The binder, a nanobody, covers a patch of bacterial p-cresol methylhydroxylase made of helical stretches and the loops beside them, where aromatic and charged side chains lie close together. The structures here are computed, and every effect on binding is a call from how a model rates the interface, not a measurement.

Target sequence: MKSAIRTTIAMAALLGAALPAAGAEPEGKEVFDRYCIHCHGPGNETPGTLQLARTRGKELALLTERTDLAPEYIRHVVRHGLRSMPAFVPSELTDAHLEALVRYLTAGR

Starting nanobody: QVQLVESGGGLVQPGRSLRLSCAASGYTVSDYSHAWYRQAPGKQRELVASIFDDGTTTYADSVKGRFTISRDNGKNTVYLQMNSLKPEDTAVYYCNVLDRPYWGQGTQVTVSS

The predicted pose of the binder on its target:
């Protein structure tokens, strides 16, 4: 004799805030994930985030949470490097992708 | 402990010059990039000039040709030379380390006839 427990799933239509569309940051996050995230990602083991934590403090270590970086500073560091951070030439990271990256990193202002 | 102290502001007539100083302590100026920002009453703070750790400089269009950012590593000081001042340059001027949120109290520049 099989007893079927009927679970009534109440479909609560939660009209939550719309999630940002995947295209709301169309190339900036992709540029970051391709070129930057392995050193500047949120993990405590990524070398850029760790170095920034040591030199700038933990509150300034994760680039994607910064609201204080100037667009011109981002452009300069990406094109010229900074100590052990490599420079990215336009053939590797185009000017259009650099501007998308800048918009992505400054969007929380 | 890091400190930035701005000085050199004042009341001047249009067409005159001022030199702002940003004396830094607790770090070596040549190892970091710096900027001057300004904030006029009722407006957002805006970037005026930058000097990067490699010595490269950039300027806002509104001040290009009139303002010069520089540094003296022997005095651990960043400067903003402001020539041909206009009433529109009236603001509180702040020195900042570009990748760290260190700000001073600012120095008032007022350009008025």
């Amino acid at each position: 004799m099989k007893s079927a427990i009927r679970t009534t799933i109440a479909m609560a239509a939660l009209l939550g805030a719309a999630l940002p569309a995947a295209g709301a940051e169309p190339e900036g996050k992709e540029v970051f994930d391709r070129y930057c995230i392995h050193c500047h990602g949120p993990g405590n083991e990524t070398p850029g985030t760790l170095q920034l934590a040591r030199t700038r403090g933990k509150e300034l270590a994760l680039l994607t949470e910064r609201t204080d970086l100037a667009p011109e500073y981002i452009r300069h560091v990406v094109r010229h490097g900074l100590r052990s951070m490599p420079a990215f030439v336009p053939s590797e990271l185009t000017d259009a992708h650099l501007e998308a990256l800048v918009r992505y990193l400054t969007a929380g202002r | 402990q890091v400190q930035l102290v701005e000085s050199g502001g004042g009341l001047v007539q249009p067409g005159r010059s001022l030199r702002l100083s940003c004396a830094a302590s607790g770090y070596t100026v040549s190892d970091y990039s710096h900027a001057w920002y300004r904030q006029a009453p009722g407006k957002q703070r805006e970037l005026v000039a930058s000097i990067f750790d490699d010595g490269t400089t950039t300027y806002a269009d509104s001040v290009k040709g009139r303002f010069t950012i520089s540094r003296d590593n022997g005095k651990n000081t960043v400067y903003l030379q402001m020539n041909s001042l206009k009433p529109e340059d009236t603001a509180v001027y702040y020195c900042n380390v570009l990748d760290r949120p260190y700000w001073g109290q600012g120095t008032q520049v007022t350009v008025s006839s």

Numbering is sequential along each chain, with no antibody scheme. At the start, the binder's CDR2 lies against target Glu72, Tyr73 and His76, while CDR1 and CDR3 both reach Tyr73 and Arg56. Each candidate is made from the baseline, the best design so far, and compared with it.

## Candidate 1: F52S

Binder Phe52, in CDR2, rests against target Glu72, Tyr73 and His76. With F52S, predicted binding deteriorates sharply, and the model cannot place the binder reliably. The ring spans neighbouring turns of a helix, and serine is probably too small to cover that surface.

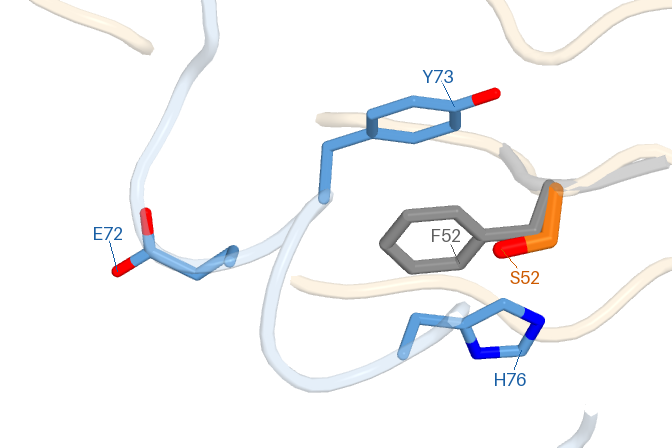
F52S laid onto the earlier pose by target Glu72, Tyr73 and His76, with the old side chain gray, the new one orange and target residues blue. Here and below, any dashes link polar atoms that lie close in one sampled model; the text follows the consensus of the predictions, so the two can differ.

## Candidate 2: S33I

Binder Ser33, in CDR1, sits against target Tyr73. Predicted binding after S33I is far worse than the baseline's, with no trustworthy pose. A rigid, branched side chain may fit poorly so near the tyrosine ring.

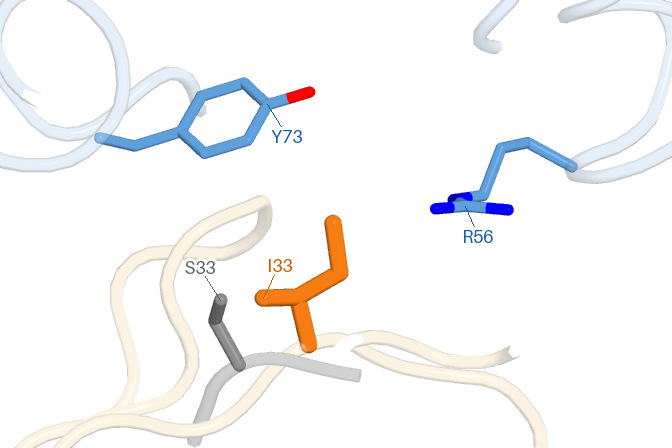
S33I with target Arg56 and Tyr73.

## Candidate 3: R100V

Binder Arg100, in CDR3, lies against target Arg56. Relative to the baseline, R100V is predicted to bind about the same. Valine touches target Leu60 instead. Elsewhere, binder Asp31 forms a salt bridge with target Arg83, binder Tyr32 hydrogen-bonds to the backbone of target Thr55, and binder Pro101 meets target Asp68. These extra contacts bring no clear computed gain, so Arg100 stays.

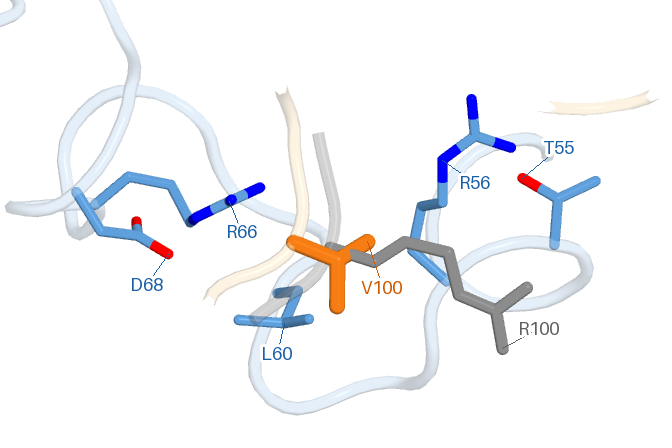
R100V with target Thr55, Arg56, Leu60, Arg66 and Asp68.

## Candidate 4: L98Y

Binder Leu98, in CDR3, contacts target Tyr73. Introducing L98Y raises the predicted affinity, and this becomes the baseline. The new ring reaches target Ala70 as well as Tyr73, and that broader coverage may explain the gain. Binder Asp99 also trades its backbone hydrogen bond with target Arg66 for a salt bridge, while binder Arg100 leaves target Arg56.

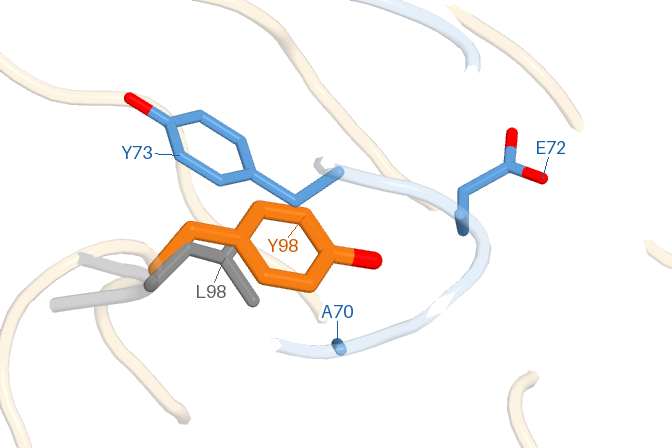
L98Y with target Ala70, Glu72 and Tyr73.

## Candidate 5: S33R

Binder Ser33 still adjoins target Tyr73. With S33R, predicted binding falls far below the baseline, and no dependable pose emerges. As with isoleucine, the added bulk may be hard to accommodate among the present neighbours. Serine is kept.

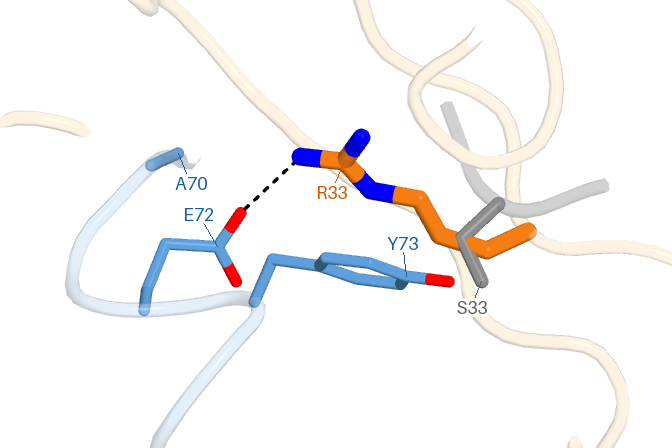
S33R with target Ala70, Glu72 and Tyr73.

## Candidate 6: D53H/D54L/R100Y

In the binder's CDR2, Asp53 grazes target Leu82 and Asp54 hydrogen-bonds to target His76. Binder Arg100 only brushes target Arg66 and Asp68. Predicted binding after D53H/D54L/R100Y is worse than the baseline's.

Binder His53 settles against target Leu82 and binder Tyr100 against target Arg56 and Leu60, but binder Leu54 finds no lasting partner. Binder Asp99 reverts from its salt bridge with target Arg66 to a backbone hydrogen bond. The lost polar contacts may outweigh the new packing, though no single replacement can be blamed.

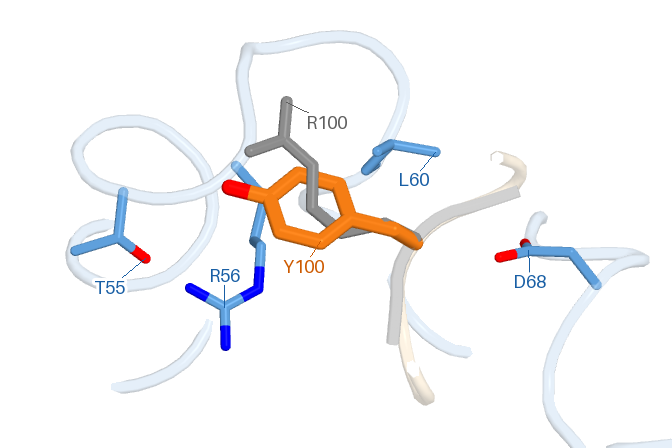
R100Y with target Thr55, Arg56, Leu60 and Asp68.

## Candidate 7: T56I

Binder Thr56, in CDR2, leans on target His76. Relative to the baseline, T56I is predicted to bind better, and it is carried forward. Isoleucine keeps that contact and extends to target His80, one helical turn along. It retains threonine's branching while offering more nonpolar surface, which plausibly suits the histidine rings.

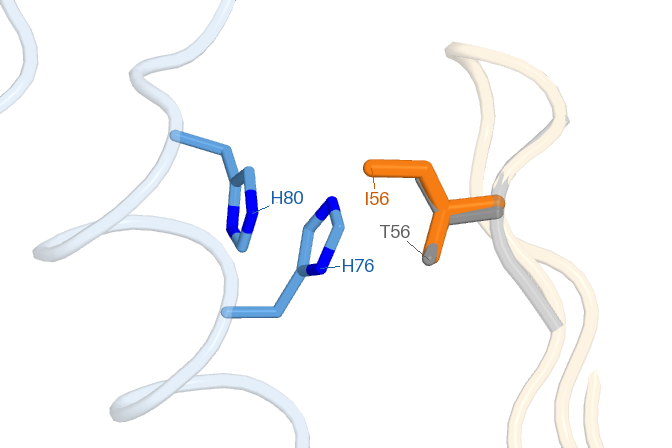
T56I with target His76 and His80.

## Candidate 8: Y32S/S33R/P101R

Binder Tyr32 contacts target Arg56, binder Ser33 contacts target Tyr73, and binder Pro101, in CDR3, contacts target Leu60. Introducing Y32S/S33R/P101R raises the predicted affinity, so all three join the baseline.

The binder shifts on the target. Its Arg33 lies along target Glu72 and Tyr73, forming a salt bridge with Glu72. Its Arg101 lies along target Leu60 and Asp68, forming a salt bridge with Asp68. Binder Ser32 only skims target Arg56 and Tyr73, while binder Asp53 now pairs with that arginine and hydrogen-bonds to that tyrosine. Binder Asp31 gains a backbone hydrogen bond to target Arg56. In exchange, binder Ile56 loses target His80, and binder Tyr98 moves from target Ala70 and Tyr73 to Arg56 and Leu60.

S33R alone is predicted to be strongly unfavorable in an earlier baseline, so its value appears to depend on context. Shrinking binder residue 32 may allow a pose in which the charges pair up, but the credit belongs to the combination.

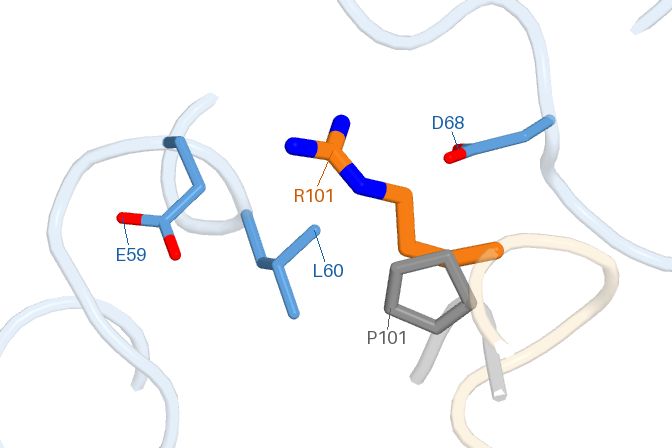
P101R with target Glu59, Leu60 and Asp68.

## Candidate 9: R33W/Y98D/R101L

Binder Arg33 and Arg101 pair with target Glu72 and Asp68, respectively, and binder Tyr98 covers target Arg56 and Leu60. With R33W/Y98D/R101L, predicted binding deteriorates badly and the pose becomes uncertain. Neither tryptophan nor leucine can form a salt bridge, and aspartate swaps a broad ring for a small charged group. Any of these could contribute.

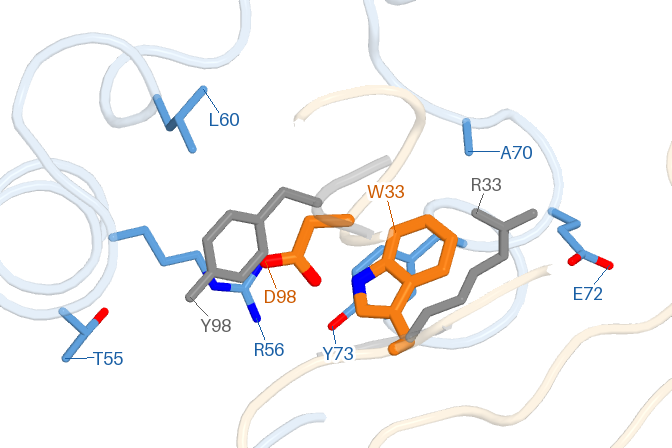
Y98D and R33W laid onto the earlier pose, with target Arg56, Leu60, Glu72 and Tyr73 among the residues drawn.

## Candidate 10: F52R/I56L/R101K

Binder Phe52 covers target Glu72, Tyr73 and His76, binder Ile56 touches that histidine, and binder Arg101 engages target Leu60 and Asp68. Predicted binding after F52R/I56L/R101K is much worse than the baseline's, without a credible pose. Given the F52S result, losing the ring is the natural suspect. The two conservative replacements cannot be judged separately.

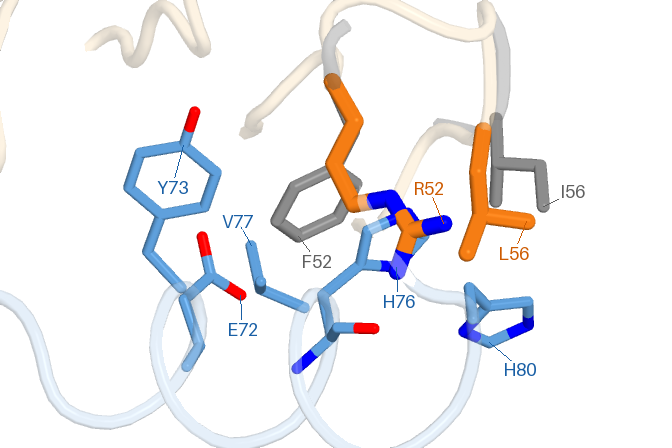
F52R and I56L laid onto the earlier pose, with target Glu72, Tyr73, His76, Val77 and His80.

## Candidate 11: R33K/F52R/D53N

Binder Arg33 and Phe52 both contact target Glu72 and Tyr73, with Phe52 also on target His76. Binder Asp53 pairs with target Arg56, hydrogen-bonds to Tyr73 and touches Leu82. Relative to the baseline, R33K/F52R/D53N is expected to bind far worse, and no convincing complex is found. The ring is gone again, asparagine lacks aspartate's charge, and lysine offers fewer hydrogen bond donors than arginine. Their effects cannot be separated.

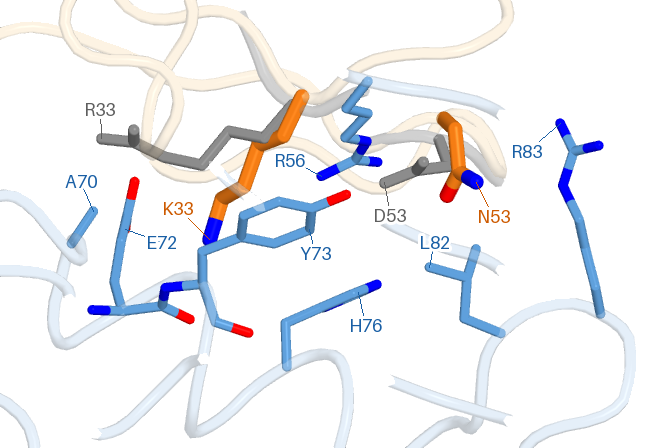
D53N and R33K laid onto the earlier pose, with target Arg56, Glu72, Tyr73 and Leu82 among the residues drawn.

## Candidate 12: H34N

Binder His34, in CDR1, has no consistent contact with the target. Introducing H34N leaves the predicted affinity about where it was. Asparagine makes no lasting contact either, which likely explains the indifference. The baseline keeps histidine.

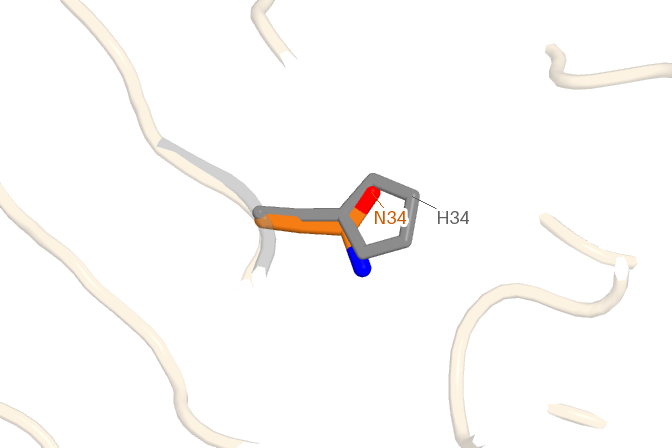
H34N, with no target residue near enough to be drawn.

## Candidate 13: D53Y/D54Q/D99Q

Binder Asp53 pairs with target Arg56 and contacts Tyr73 and Leu82, while binder Asp54 hydrogen-bonds to target His76. Binder Asp99 pairs with target Arg66, lies against Leu69 and Ala70, and hydrogen-bonds to the Ala70 backbone. With D53Y/D54Q/D99Q, predicted binding drops steeply, leaving no reliable pose. Removing these negative charges probably deprives the target's arginines and histidine of their partners, though the share of each is unknown.

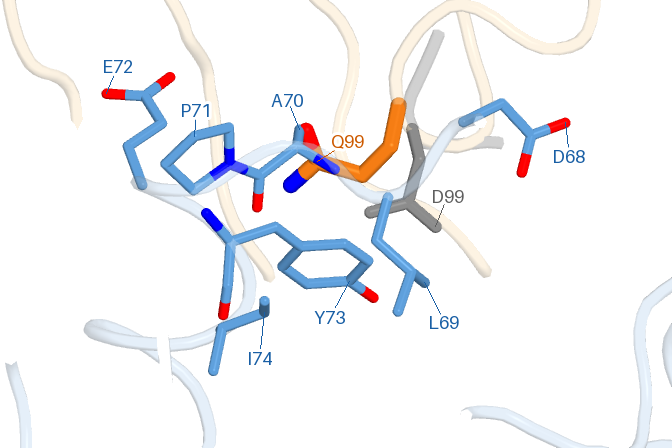
D99Q laid onto the earlier pose, with the target stretch from Asp68 to Ile74.

## Candidate 14: D54L

Here the only residue replaced is binder Asp54, the hydrogen bond partner of target His76. Predicted binding after D54L is far worse than the baseline's, and the binder's placement is unresolved. Leucine's side chain cannot hydrogen-bond, so this polar contact seems important. D54L may therefore have contributed to candidate 6's decline, although that baseline was different.

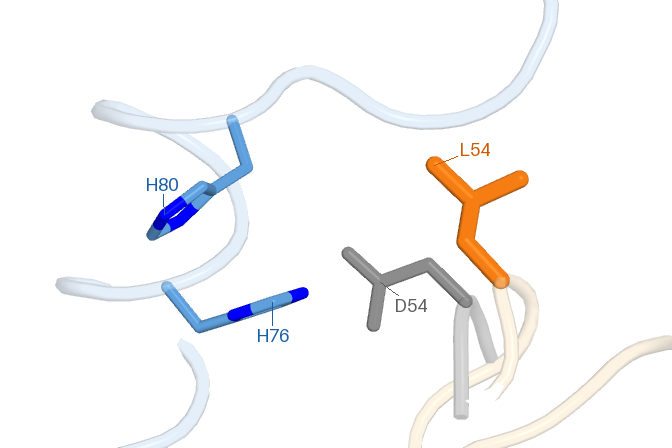
D54L with target His76 and His80.

## Candidate 15: R33Y

Binder Arg33 lies along target Glu72 and Tyr73, salt-bridged to the glutamate. Relative to the baseline, R33Y is predicted to bind far worse. Tyrosine touches the same residues and hydrogen-bonds to target Glu72, but the charge pairing is gone. Binder Asp31 also loses its backbone hydrogen bond to target Arg56, and binder Arg100 meets target Ala70 while nearing the like charge of target Arg109. In this pose, a neutral hydrogen bond appears to be a poor substitute for the salt bridge.

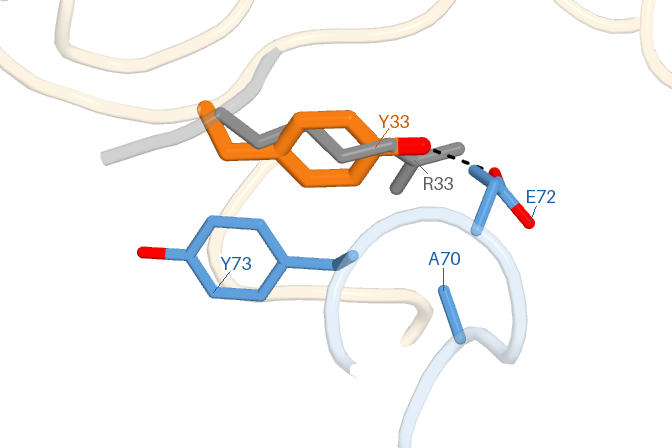
R33Y with target Ala70, Glu72 and Tyr73.

## Candidate 16: R101N

Binder Arg101 runs along target Leu60 and forms a salt bridge with target Asp68. Introducing R101N greatly lowers the predicted affinity, and the model settles on no clear pose. Asparagine is short and neutral, so it probably supplies neither the reach nor the charge this pose relies on.

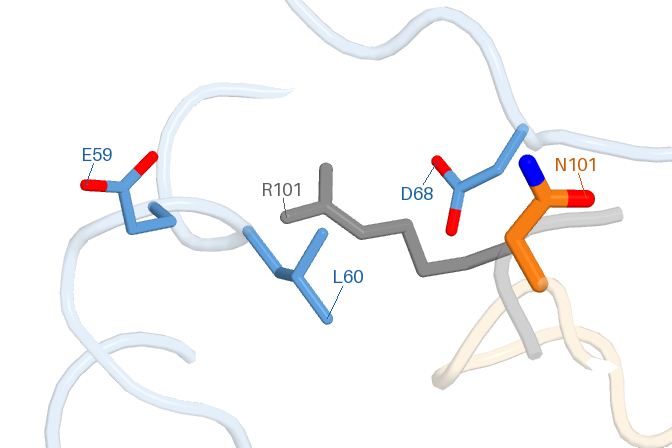
R101N with target Glu59, Leu60 and Asp68.

## Candidate 17: D54P

Binder Asp54 hydrogen-bonds to target His76 in the baseline. With D54P, predicted binding deteriorates severely, again without a dependable pose. Like leucine, proline cannot supply that side-chain hydrogen bond, and its constrained backbone may also distort CDR2.

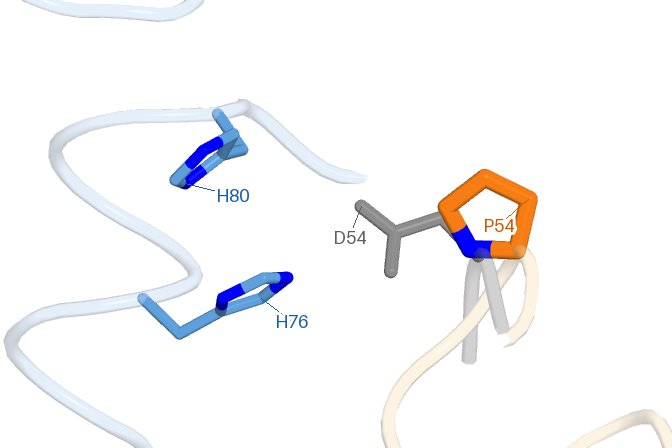
D54P laid onto the earlier pose, with target His76 and His80.

## The resulting design

The best design is candidate 8, which carries Y32S/S33R/T56I/L98Y/P101R relative to the start. It is predicted to bind far better than the starting nanobody, and its interface is modelled with confidence.

Final nanobody: QVQLVESGGGLVQPGRSLRLSCAASGYTVSDSRHAWYRQAPGKQRELVASIFDDGITTYADSVKGRFTISRDNGKNTVYLQMNSLKPEDTAVYYCNVYDRRYWGQGTQVTVSS

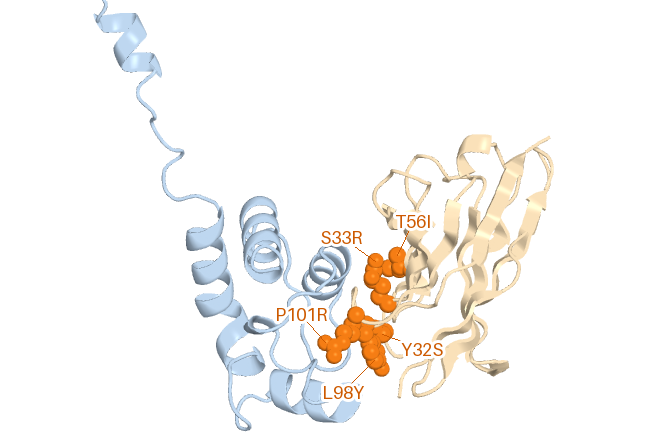
The whole final complex, with the target pale blue, the binder pale orange and side chains that differ from the start as orange spheres.

## What this target wants from a binder

The predictions favor packing against the helix bearing target Glu72, Tyr73 and His76, surrounded by well-matched polar groups. On the binder, that means an aromatic ring at 52 and a hydrogen-bonding aspartate at 54. Isoleucine at 56 and tyrosine at 98 each improve predicted binding when introduced, although their contacts change once the pose shifts.

Charge pairing is favored in both directions. Binder Arg33 and Arg101 meet target Glu72 and Asp68, and replacing either alone with the neutral residue tried is very costly in the model. Arginine at 33 is favored only in the design that also has Ser32 and Arg101. Binder Asp53 and Asp99 meet target Arg56 and Arg66, though neither is tested alone.

The predictions argue against removing the ring at 52, putting a nonpolar residue at 54, neutralizing the paired charges, or enlarging residue 33 on its own. Binder position 34 tolerates asparagine, and position 100 tolerates valine in the starting pose, but neither brings a computed gain.